Designing a minibinder for endodeoxyribonuclease RusA

The target is endodeoxyribonuclease RusA: MALTSVDLARLGPKAQKQVRKTMSRERRQAESVHFFVDGRPVPKGRPRVTRHGTYTPKSTQEYEAAIRAAWEREHMMPFAEGDALELDVVAYFPIPKGTPKKRSEEMVAKPYTKRGDLDNIVKSVMDALNGYAYPDDAAIWNIAARKRYTNETPVTIVTLTKSRSAREFTDEL

The starting minibinder is: MTTEEQLRAKIQEQLDISEAYGVDVKGLREQFAKAKTPDNFFMLLFAMVAAWREKNGPLPRDIRRRFDEMFALAIQLDRQ

Predicted complex (target, then binder):
């Protein structure tokens, strides 16, 4: 939790200096990155077994590619091995066409509870970013996710946040 | 200041910055004037980033940090 200017002013000079140094260090490391993935969210499909082998469904492949493209579009630096990461996902699904305007307005931002399991959408995001945003999604220790209707463009909002690592806590204690 | 008040102040400041960097912000200011909900703010921030990219290419580090801060506030507002 970052201190406000009011909280900082209540500390003595030595403590103020230490807090500012800690805050500056945290800001130099990418604390949080956000990006958008255009399109309808797609849950991770089960690999299909055919006489030609096992493969990932096309729609899953396309969504994962869109996630990677969104990550790479900003030329962001990947998180390092050993970083502890938190993932936040907000998935927006379109309100069905033909919904009356009054009903559609009532549905905006309401929970989406139709097909498209949330855990599998999160899986798509995590798998797509393996080797791109981070070396291994095992680094993700905290996930928050929700899915909602929108009357605007369908989109997935992805946030990755670097937590204070266990090593940094150990070194300071 | 409340979370919403902080977010609005940052959006207003960023609209001014974006305009100074040549981004066409007229539609964005209209969208901002109508924004009331966290979903409205998410869609506005998305549009603001897209408009910056269209004009200027990738977000410079300091601009990206500003957007990351605004998204964090919008997420905080969304979780209240």
């Amino acid at each position: 939790m970052a201190l406000t200017s009011v909280d900082l002013a209540r500390l003595g000079p030595k403590a103020q200096k230490q807090v500012r140094k800690t805050m500056s260090r945290e800001r130099r490391q990418a604390e949080s990155v956000h990006f958008f993935v255009d399109g309808r969210p797609v849950p991770k499909g089960r690999p299909r077994v055919t006489r030609h082998g096992t493969y990932t469904p096309k729609s899953t492949q396309e969504y994962e590619a869109a996630i990677r493209a969104a990550w790479e579009r900003e030329h962001m630096m990947p998180f390092a091995e050993g970083d502890a990461l938190e993932l936040d996902v907000v998935a927006y699904f379109p309100i069905p066409k033909g919904t009356p305007k009054k009903r559609s307005e009532e549905m905006v931002a309401k929970p989406y509870t139709k097909r498209g399991d949330l855990d599998n959408i999160v899986k798509s995001v995590m798998d797509a970013l393996n080797g791109y945003a981070y070396p291994d999604d095992a680094a993700i220790w905290n996930i928050a996710a929700r899915k909602r209707y929108t009357n605007e463009t369908p989109v997935t909002i992805v946030t990755l946040t670097k937590s204070r690592s266990a090593r940094e806590f150990t070194d300071e204690l | 200041m409340t979370t919403e008040e902080q977010l609005r102040a940052k959006i207003q400041e960023q609209l001014d910055i974006s305009e100074a960097y040549g981004v066409d912000v007229k539609g964005l200011r209209e969208q901002f004037a109508k924004a009331k909900t966290p979903d409205n703010f998410f869609m506005l921030l998305f549009a603001m980033v897209a408009a910056w990219r269209e004009k200027n290419g990738p977000l410079p580090r300091d601009i990206r940090r500003r957007f990351d801060e605004m998204f964090a506030l919008a997420i905080q507002l969304d979780r209240q």

Every structure and every change in binding described here is predicted by computation, not measured.

1. The starting binder, our first incumbent, takes arginine 53 to alanine, isoleucine 75 to glutamate and aspartate 78 to serine. On the target, Arg53 pairs with Glu74, Ile75 grazes Asp88 and its neighbors, and Asp78 bridges to Arg146 and Arg148. Should this design count as a downgrade? Yes, a large predicted one. No reliable pose emerges, so there are no new contacts to inspect. Removing salt bridges while placing an acid near the target's Asp88 may be too costly.

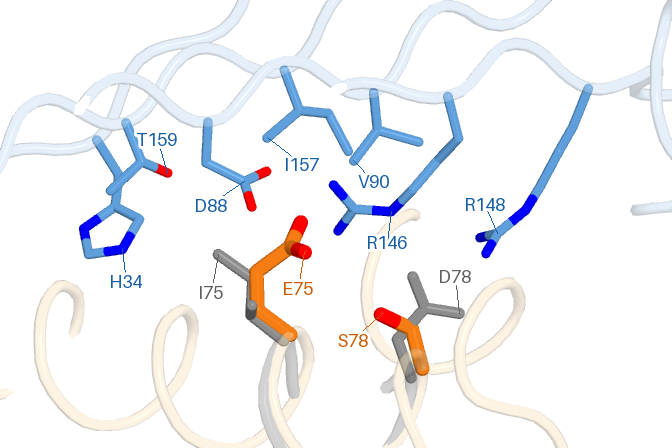
Isoleucine 75 to glutamate and aspartate 78 to serine, overlaid on the earlier pose near target Asp88, Arg146 and Arg148, with old side chains gray, new ones orange and target residues blue. Dashes in these pictures mark polar contacts in a single prediction; a bond that most other predictions lack is treated as absent in the text.

2. Take methionine 43 to isoleucine, phenylalanine 46 to leucine and arginine 64 to lysine. The old residues meet the target at Tyr92 and Glu152, at Phe36, and faintly at Glu74 and Met76, respectively. If built, would this design beat the incumbent? Probably not; it is predicted to fall short. The binder shifts, and Ile43 loses steady contact, although Leu46 reaches the target's Phe35 and Phe36 and Lys64 hydrogen-bonds to its Ser32 backbone. Smaller hydrophobic side chains may fill the interface less well.

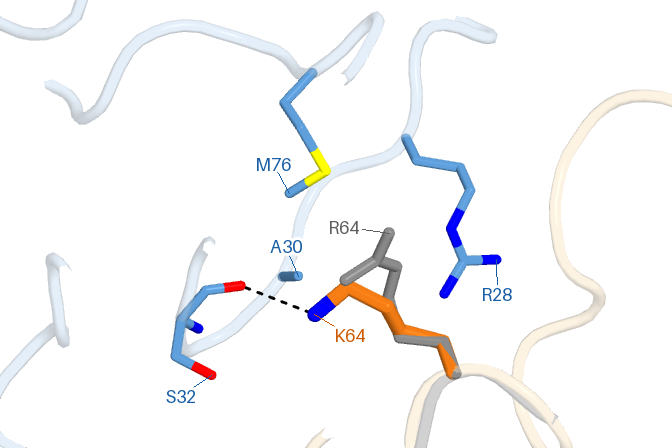
Arginine 64 to lysine near target Arg28, Ser32 and Met76, with the old binder overlaid on the new pose.

3. Consider aspartate 39 to tyrosine, leucine 59 to histidine and aspartate 68 to leucine. On the target, Asp39 hydrogen-bonds to Tyr92 and pairs with Arg148, Leu59 brushes Glu74, and Asp68 hydrogen-bonds to His34. Where does this design land relative to the incumbent? Far above it in predicted binding, and it takes over with all three substitutions. In a shifted pose, Tyr39 lies against the target's Tyr92, Thr150, Glu152, Thr153 and Val155 and hydrogen-bonds to the Thr153 backbone. Leu68 rests on target Ser32, His59 makes no lasting contact, and the binder's Asn40 gains a hydrogen bond to target Glu152. The ring's broad coverage is a plausible cause, though no substitution is isolated.

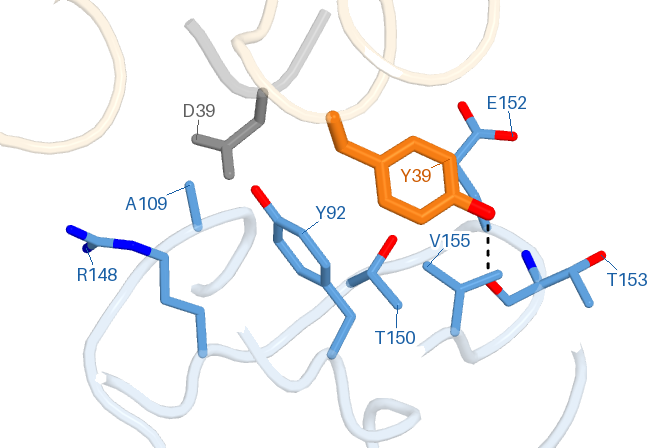
Aspartate 39 to tyrosine among target Tyr92, Thr150, Glu152, Thr153 and Val155.

4. This design has glutamate 19 to lysine, tyrosine 39 to histidine and histidine 59 to leucine. Only Tyr39 is in steady contact, on the patch around the target's Tyr92. Would these substitutions tighten or loosen the grip? Loosen it, by prediction. His39 keeps the backbone hydrogen bond but misses target Val155, and the binder's Asn40 lets go of target Glu152. The other new residues stay clear of the target, so suspicion falls on the smaller, more polar ring.

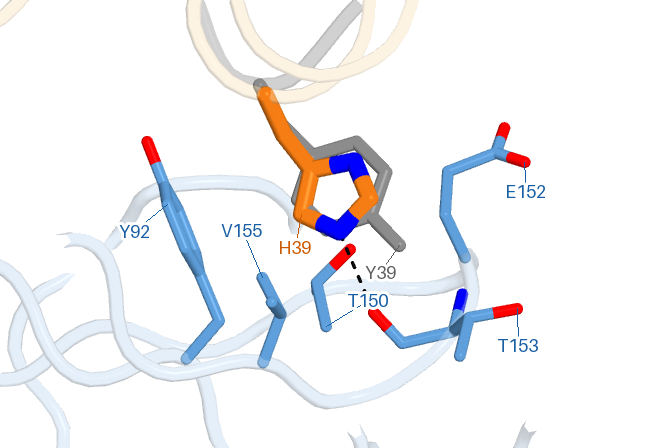
Tyrosine 39 to histidine beside target Tyr92, Thr153 and Val155.

5. Take proline 38 to isoleucine, methionine 43 to tryptophan and phenylalanine 46 to methionine. On the target, Pro38 skims Tyr92, Met43 touches Phe36, and Phe46 covers His34, Phe35, Phe36 and Ile157. Would the binder bind better or worse? Worse, the prediction says. The pose moves, Ile38 hardly engages, and Met46 gives up target His34 and Phe35. Trp43 settles on the target's Glu152 and Val155, which the binder's Tyr39 vacates, so the bulky indole may be crowding its neighbor out.

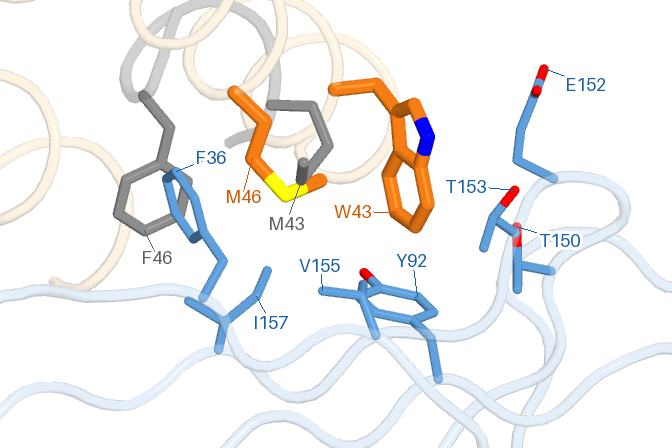
Phenylalanine 46 to methionine and methionine 43 to tryptophan near target Phe36, Tyr92, Val155 and Ile157.

6. On the target, the binder's Met43 touches Phe36, Arg64 grazes Met76, and Phe71 leans on His34. Good or bad for binding: methionine 43 to serine, arginine 64 to glycine and phenylalanine 71 to leucine? Very bad, as modelled. The design cannot be placed with confidence. It sheds hydrophobic surface, and glycine may weaken the binder's last helix, but neither explanation is certain.

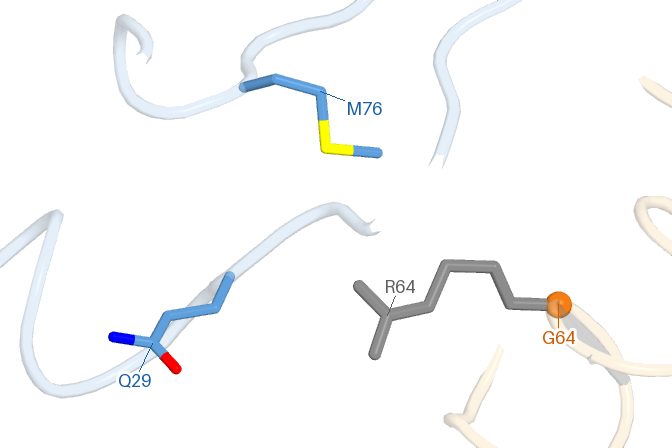
Arginine 64 to glycine near target Gln29 and Met76, overlaid on the earlier pose.

7. Here the substitutions are tyrosine 39 to leucine, phenylalanine 42 to methionine and arginine 53 to lysine. The old residues engage the target's Tyr92 patch, Ile157 and Glu74, respectively. Is this a downgrade? Yes, a predicted downgrade. Met42 and Lys53 keep those partners, and Leu39 stays on the patch, though hydrogen bonds from binder positions 39 and 40 disappear. Giving up two aromatic rings at once may loosen the packing, but the contacts single out no culprit.

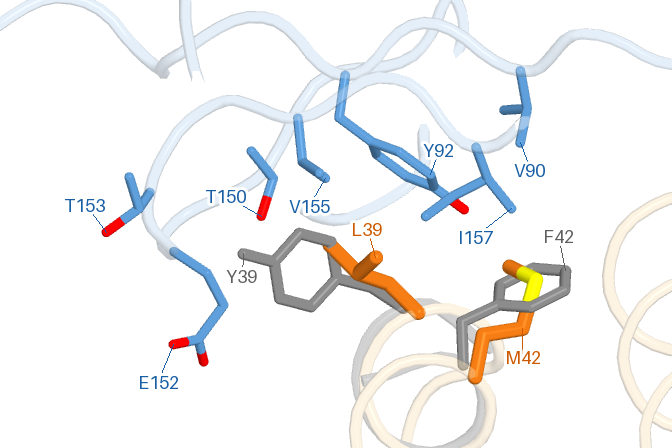
Tyrosine 39 to leucine and phenylalanine 42 to methionine near target Tyr92, Val155 and Ile157.

8. Consider arginine 53 to glutamine, arginine 64 to glutamine and aspartate 78 to glutamate. On the target, Arg53 pairs with Glu74, Arg64 brushes Met76, and Asp78 bonds to Tyr92, Arg146 and Arg148. Would this design outbind the incumbent? Probably not; they are predicted to be even. Gln53 loses its salt bridge and Gln64 makes only glancing contact. Glu78 holds the target's arginines and trades the Tyr92 hydrogen bond for contact with Val90. Either the bridge from binder position 53 matters little or other changes offset its loss.

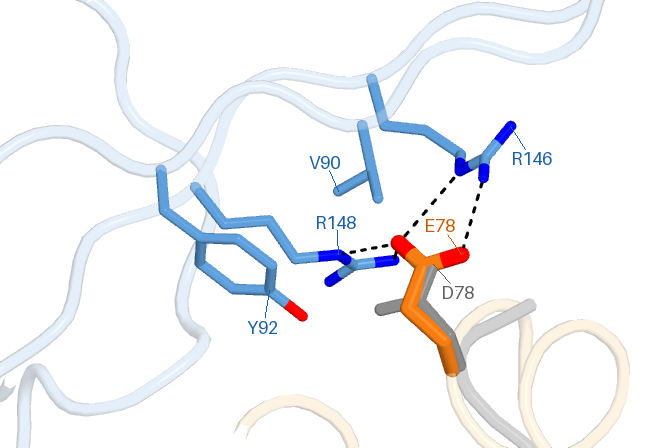
Aspartate 78 to glutamate beside target Val90, Tyr92, Arg146 and Arg148.

9. This design has lysine 26 to threonine, tyrosine 39 to phenylalanine and arginine 64 to glutamate. Lys26 has no steady partner, Tyr39 hydrogen-bonds to the target's Thr153 backbone, and Arg64 just reaches its Met76. Where does the design stand against the incumbent? On par, by prediction. Phe39 loses the hydrogen bond but covers most of the same patch, Glu64 pairs with target Arg28, and Thr26 stays out of contact. The ring may matter more than its hydroxyl, unless the new salt bridge compensates.

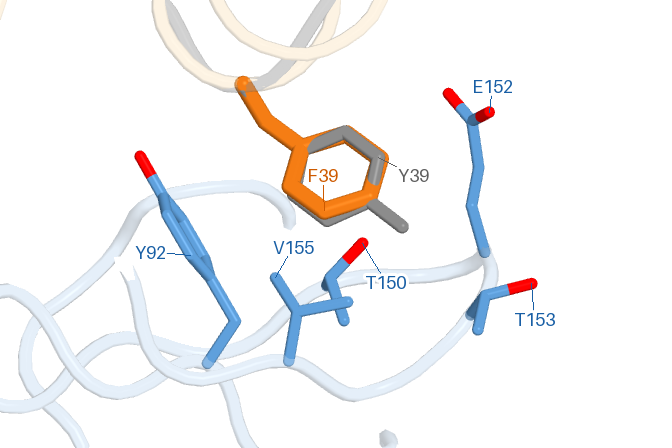
Tyrosine 39 to phenylalanine near target Tyr92, Thr153 and Val155, with the old binder overlaid on the new pose.

10. Take phenylalanine 46 to arginine, phenylalanine 71 to tyrosine and isoleucine 75 to methionine. The old residues rest on the target's His34 to Phe36 stretch and Ile157, on His34, and on Thr159, respectively. Would the grip tighten or loosen? It is expected to loosen. In a shifted pose, Tyr71 adds target Phe36 and Met75 adds Asp88. Arg46 pairs with the target's Asp38 but nears its Arg73 and abandons His34, Phe35 and Ile157. A charge is probably a poor replacement for a ring on this largely hydrophobic surface.

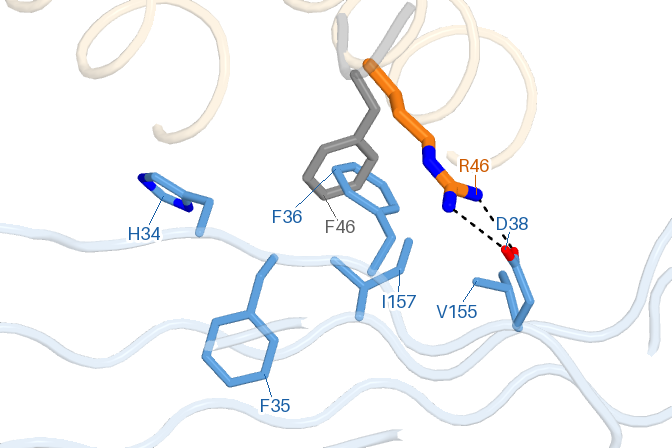
Phenylalanine 46 to arginine near target His34, Phe36, Asp38 and Ile157.

11. On the target, the binder's Tyr39 covers the Tyr92 patch, Ile75 touches Thr159, and Asp78 holds Arg146 and Arg148. Would binding be better or worse after tyrosine 39 to leucine, isoleucine 75 to arginine and aspartate 78 to glutamate? Neither; the prediction is similar. Leu39 extends to target Ile157, Arg75 lies against Asp88 and Thr159, and Glu78 preserves the salt bridges. Leucine seems acceptable in this company, suggesting that it does not alone explain design 7.

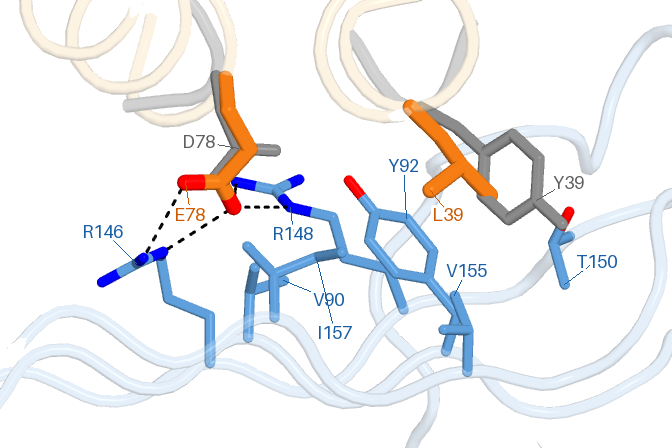
Tyrosine 39 to leucine and aspartate 78 to glutamate near target Tyr92, Arg146, Arg148 and Val155.

12. The binder's Tyr39 and Asp78 sit as before, while its Arg79 pairs with target Asp88 but lies close to the like-charged Arg146. Good or bad for binding: tyrosine 39 to leucine, aspartate 78 to glutamate and arginine 79 to alanine? Neither, as computed. The pose shifts, yet Leu39 stays on its patch and Glu78 keeps its bridges. Ala79 scarcely reaches the target, so an attraction and a repulsion vanish together and may roughly cancel.

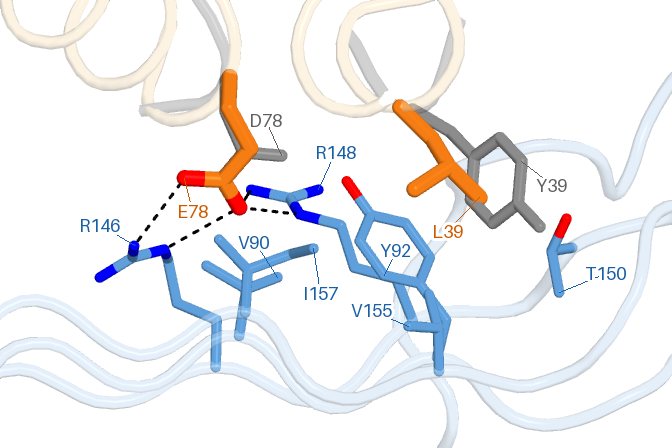
Tyrosine 39 to leucine and aspartate 78 to glutamate with target Val90, Tyr92, Arg146 and Arg148.

13. Consider tyrosine 39 to tryptophan, phenylalanine 42 to valine and aspartate 78 to tryptophan. The old residues engage the target's Tyr92 patch, Ile157, and Arg146 and Arg148, respectively. Should we call this a downgrade? Yes, a steep one in the prediction. No dependable pose is found. As in design 1, the acid at binder position 78 is gone, though the added bulk or the shrunken side chain at 42 could also be responsible.

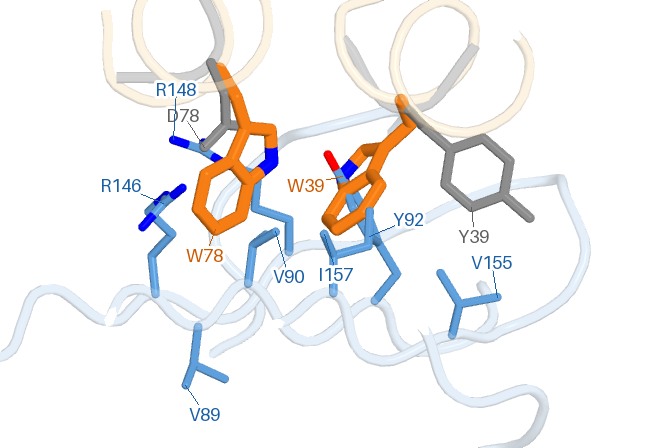
Tyrosine 39 to tryptophan and aspartate 78 to tryptophan near target Tyr92, Arg146 and Arg148, overlaid on the earlier pose.

14. This design has asparagine 40 to glutamine, arginine 64 to glutamine and aspartate 78 to glutamate. On the target, Asn40 hydrogen-bonds to Glu152, Arg64 grazes Met76, and Asp78 bonds to Tyr92, Arg146 and Arg148. If made, would it beat the incumbent? Most likely, yes; it is predicted to bind better and becomes the incumbent, substitutions and all. Gln40 keeps the hydrogen bond, Gln64 skims target Arg28 to Ala30, and Glu78 adds Val90 to its salt-bridge partners. The binder's Tyr21 and Met43 gain target Ser5 and Ile157, respectively. Design 8 shares the substitutions at 64 and 78, so the difference presumably lies in Gln40, in keeping Arg53, or in both.

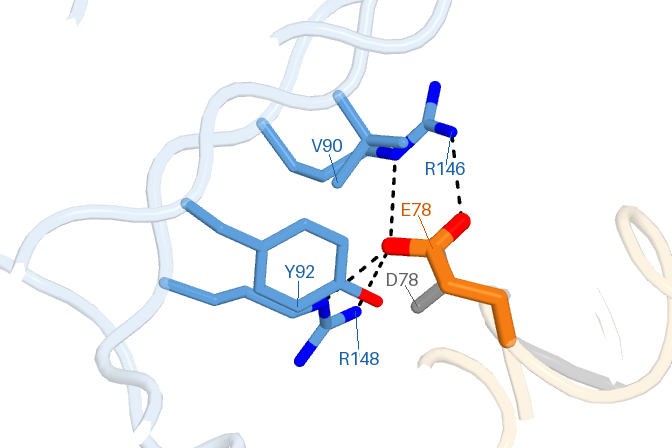
Aspartate 78 to glutamate beside target Val90, Arg146 and Arg148, with the old binder overlaid on the new pose.

15. Take proline 58 to asparagine, arginine 61 to glutamine and phenylalanine 71 to glutamine. On the target, Pro58 touches Met23 and Ser24, Arg61 touches Ala2 and bonds backbone to backbone with Leu3, and Phe71 meets His34. Where does this land against the incumbent? Level with it in predicted binding. Asn58 hydrogen-bonds to the target's backbone at Met23 and Glu26, and both glutamines keep the old partners. These contacts apparently do not demand the original side chains.

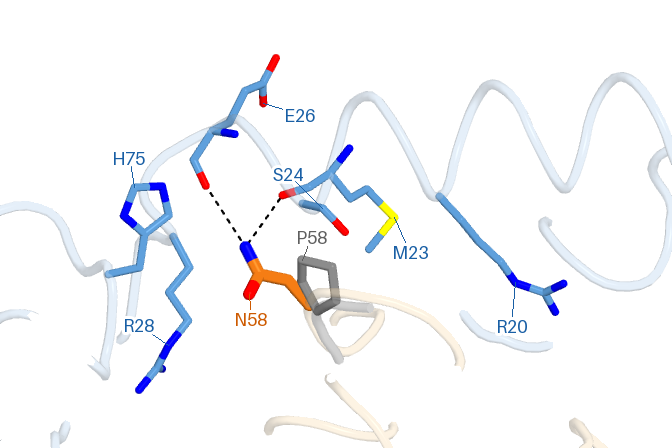
Proline 58 to asparagine near target Met23, Ser24 and Glu26.

16. The binder's Pro58 lies on target Met23 and Ser24, Pro60 on Thr4, Ser5 and Leu8, and Arg61 on Ala2 and Leu3. Would proline 58 to glutamine, proline 60 to isoleucine and arginine 61 to histidine tighten or loosen the grip? Neither, according to the prediction. Gln58 keeps only faint contacts, Ile60 and His61 have no steady ones, and the binder's Asp62 loses its backbone bond to target Ser5. The target's N-terminal segment therefore seems to contribute little.

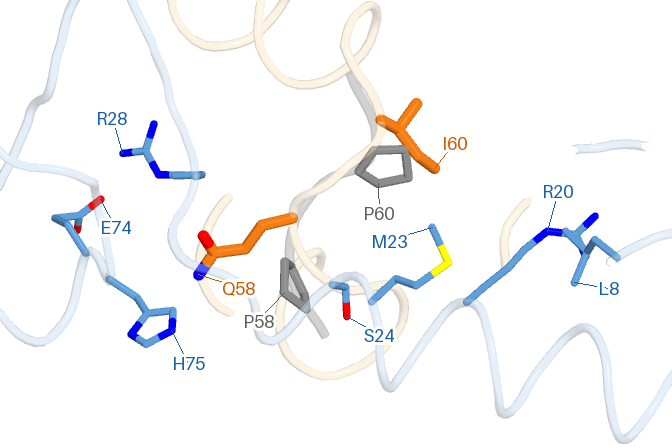
Proline 60 to isoleucine and proline 58 to glutamine near target Leu8, Met23 and Ser24.

17. Consider glutamine 31 to methionine, arginine 61 to proline and glutamate 78 to aspartate. Gln31 has no steady partner, Arg61 bonds to the target's Leu3 backbone, and Glu78 meets its Val90, Arg146 and Arg148. Would the binder do better or worse? It is expected to do about the same. Met31 stays clear, and Pro61, lacking an amide hydrogen, loses the backbone bond. Asp78 keeps the salt bridges and swaps target Val90 for a hydrogen bond to Tyr92, suggesting that charge matters more here than length.

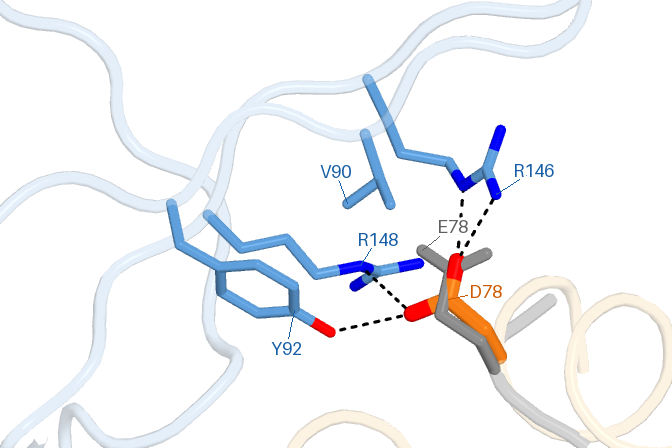
Glutamate 78 to aspartate among target Val90, Tyr92, Arg146 and Arg148.

18. On the target, the binder's Tyr21 touches Ser5 and Ala9, Tyr39 covers the Tyr92 patch, and Glu78 holds Arg146 and Arg148. Good or bad for binding: tyrosine 21 to lysine, tyrosine 39 to histidine and glutamate 78 to aspartate? Bad, as modelled. Lys21 disengages, and the binder's Met43 loses target Ile157. His39 hydrogen-bonds to target Tyr92 and Thr150 instead of Thr153, while Asp78 keeps its bridges. Since design 17 tolerates that aspartate, the lost tyrosines are the likelier cause.

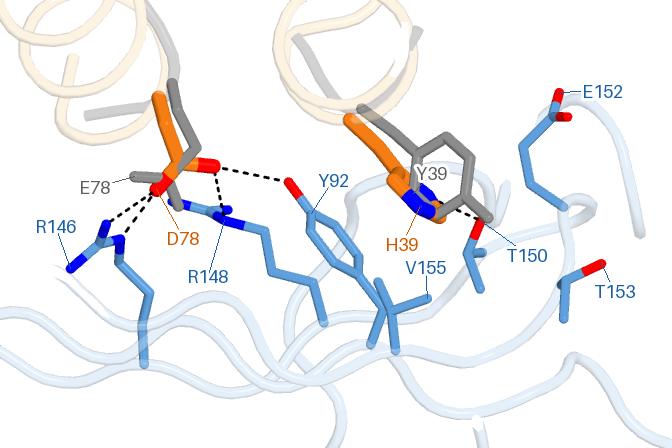
Tyrosine 39 to histidine and glutamate 78 to aspartate near target Tyr92, Arg146, Arg148 and Thr150.

The best overall is design 14, which has a confidently modelled interface and is predicted to bind far better than the starting binder. It carries Tyr39, His59 and Leu68 from design 3 and adds Gln40, Gln64 and Glu78.

Its sequence is: MTTEEQLRAKIQEQLDISEAYGVDVKGLREQFAKAKTPYQFFMLLFAMVAAWREKNGPHPRDIQRRFLEMFALAIQLERQ

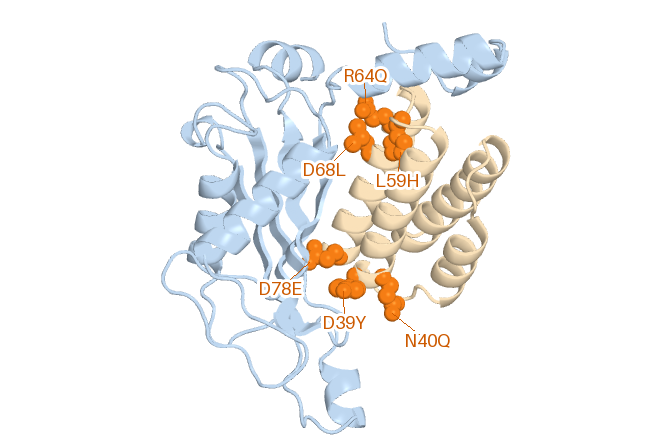
The whole final complex, with the target pale blue, the binder pale orange and side chains that differ from the start as orange spheres.

For this target, the predictions favor hydrophobic coverage of its strands together with a well-placed acid. Binder position 39 favors tyrosine against the target's Tyr92, Thr150 and Val155; phenylalanine and leucine can be tolerated, while histidine and tryptophan appear only in designs predicted to be weaker. The binder's Phe42, Met43 and Phe46 cover the target's His34 to Phe36 and Ile157, and every design replacing any of them falls behind. Position 78 calls for glutamate or aspartate facing the target's Arg146 and Arg148. Glutamine at binder position 40, bonded to target Glu152, and arginine at 53, paired with target Glu74, are worth keeping on thinner evidence, while binder positions 58 to 61, 64 and 79 look more forgiving.

The predictions argue against removing the acid at 78, shrinking or charging the hydrophobic cluster, and crowding it with tryptophan. Because the substitutions always come in groups, these preferences are inferred from patterns across designs.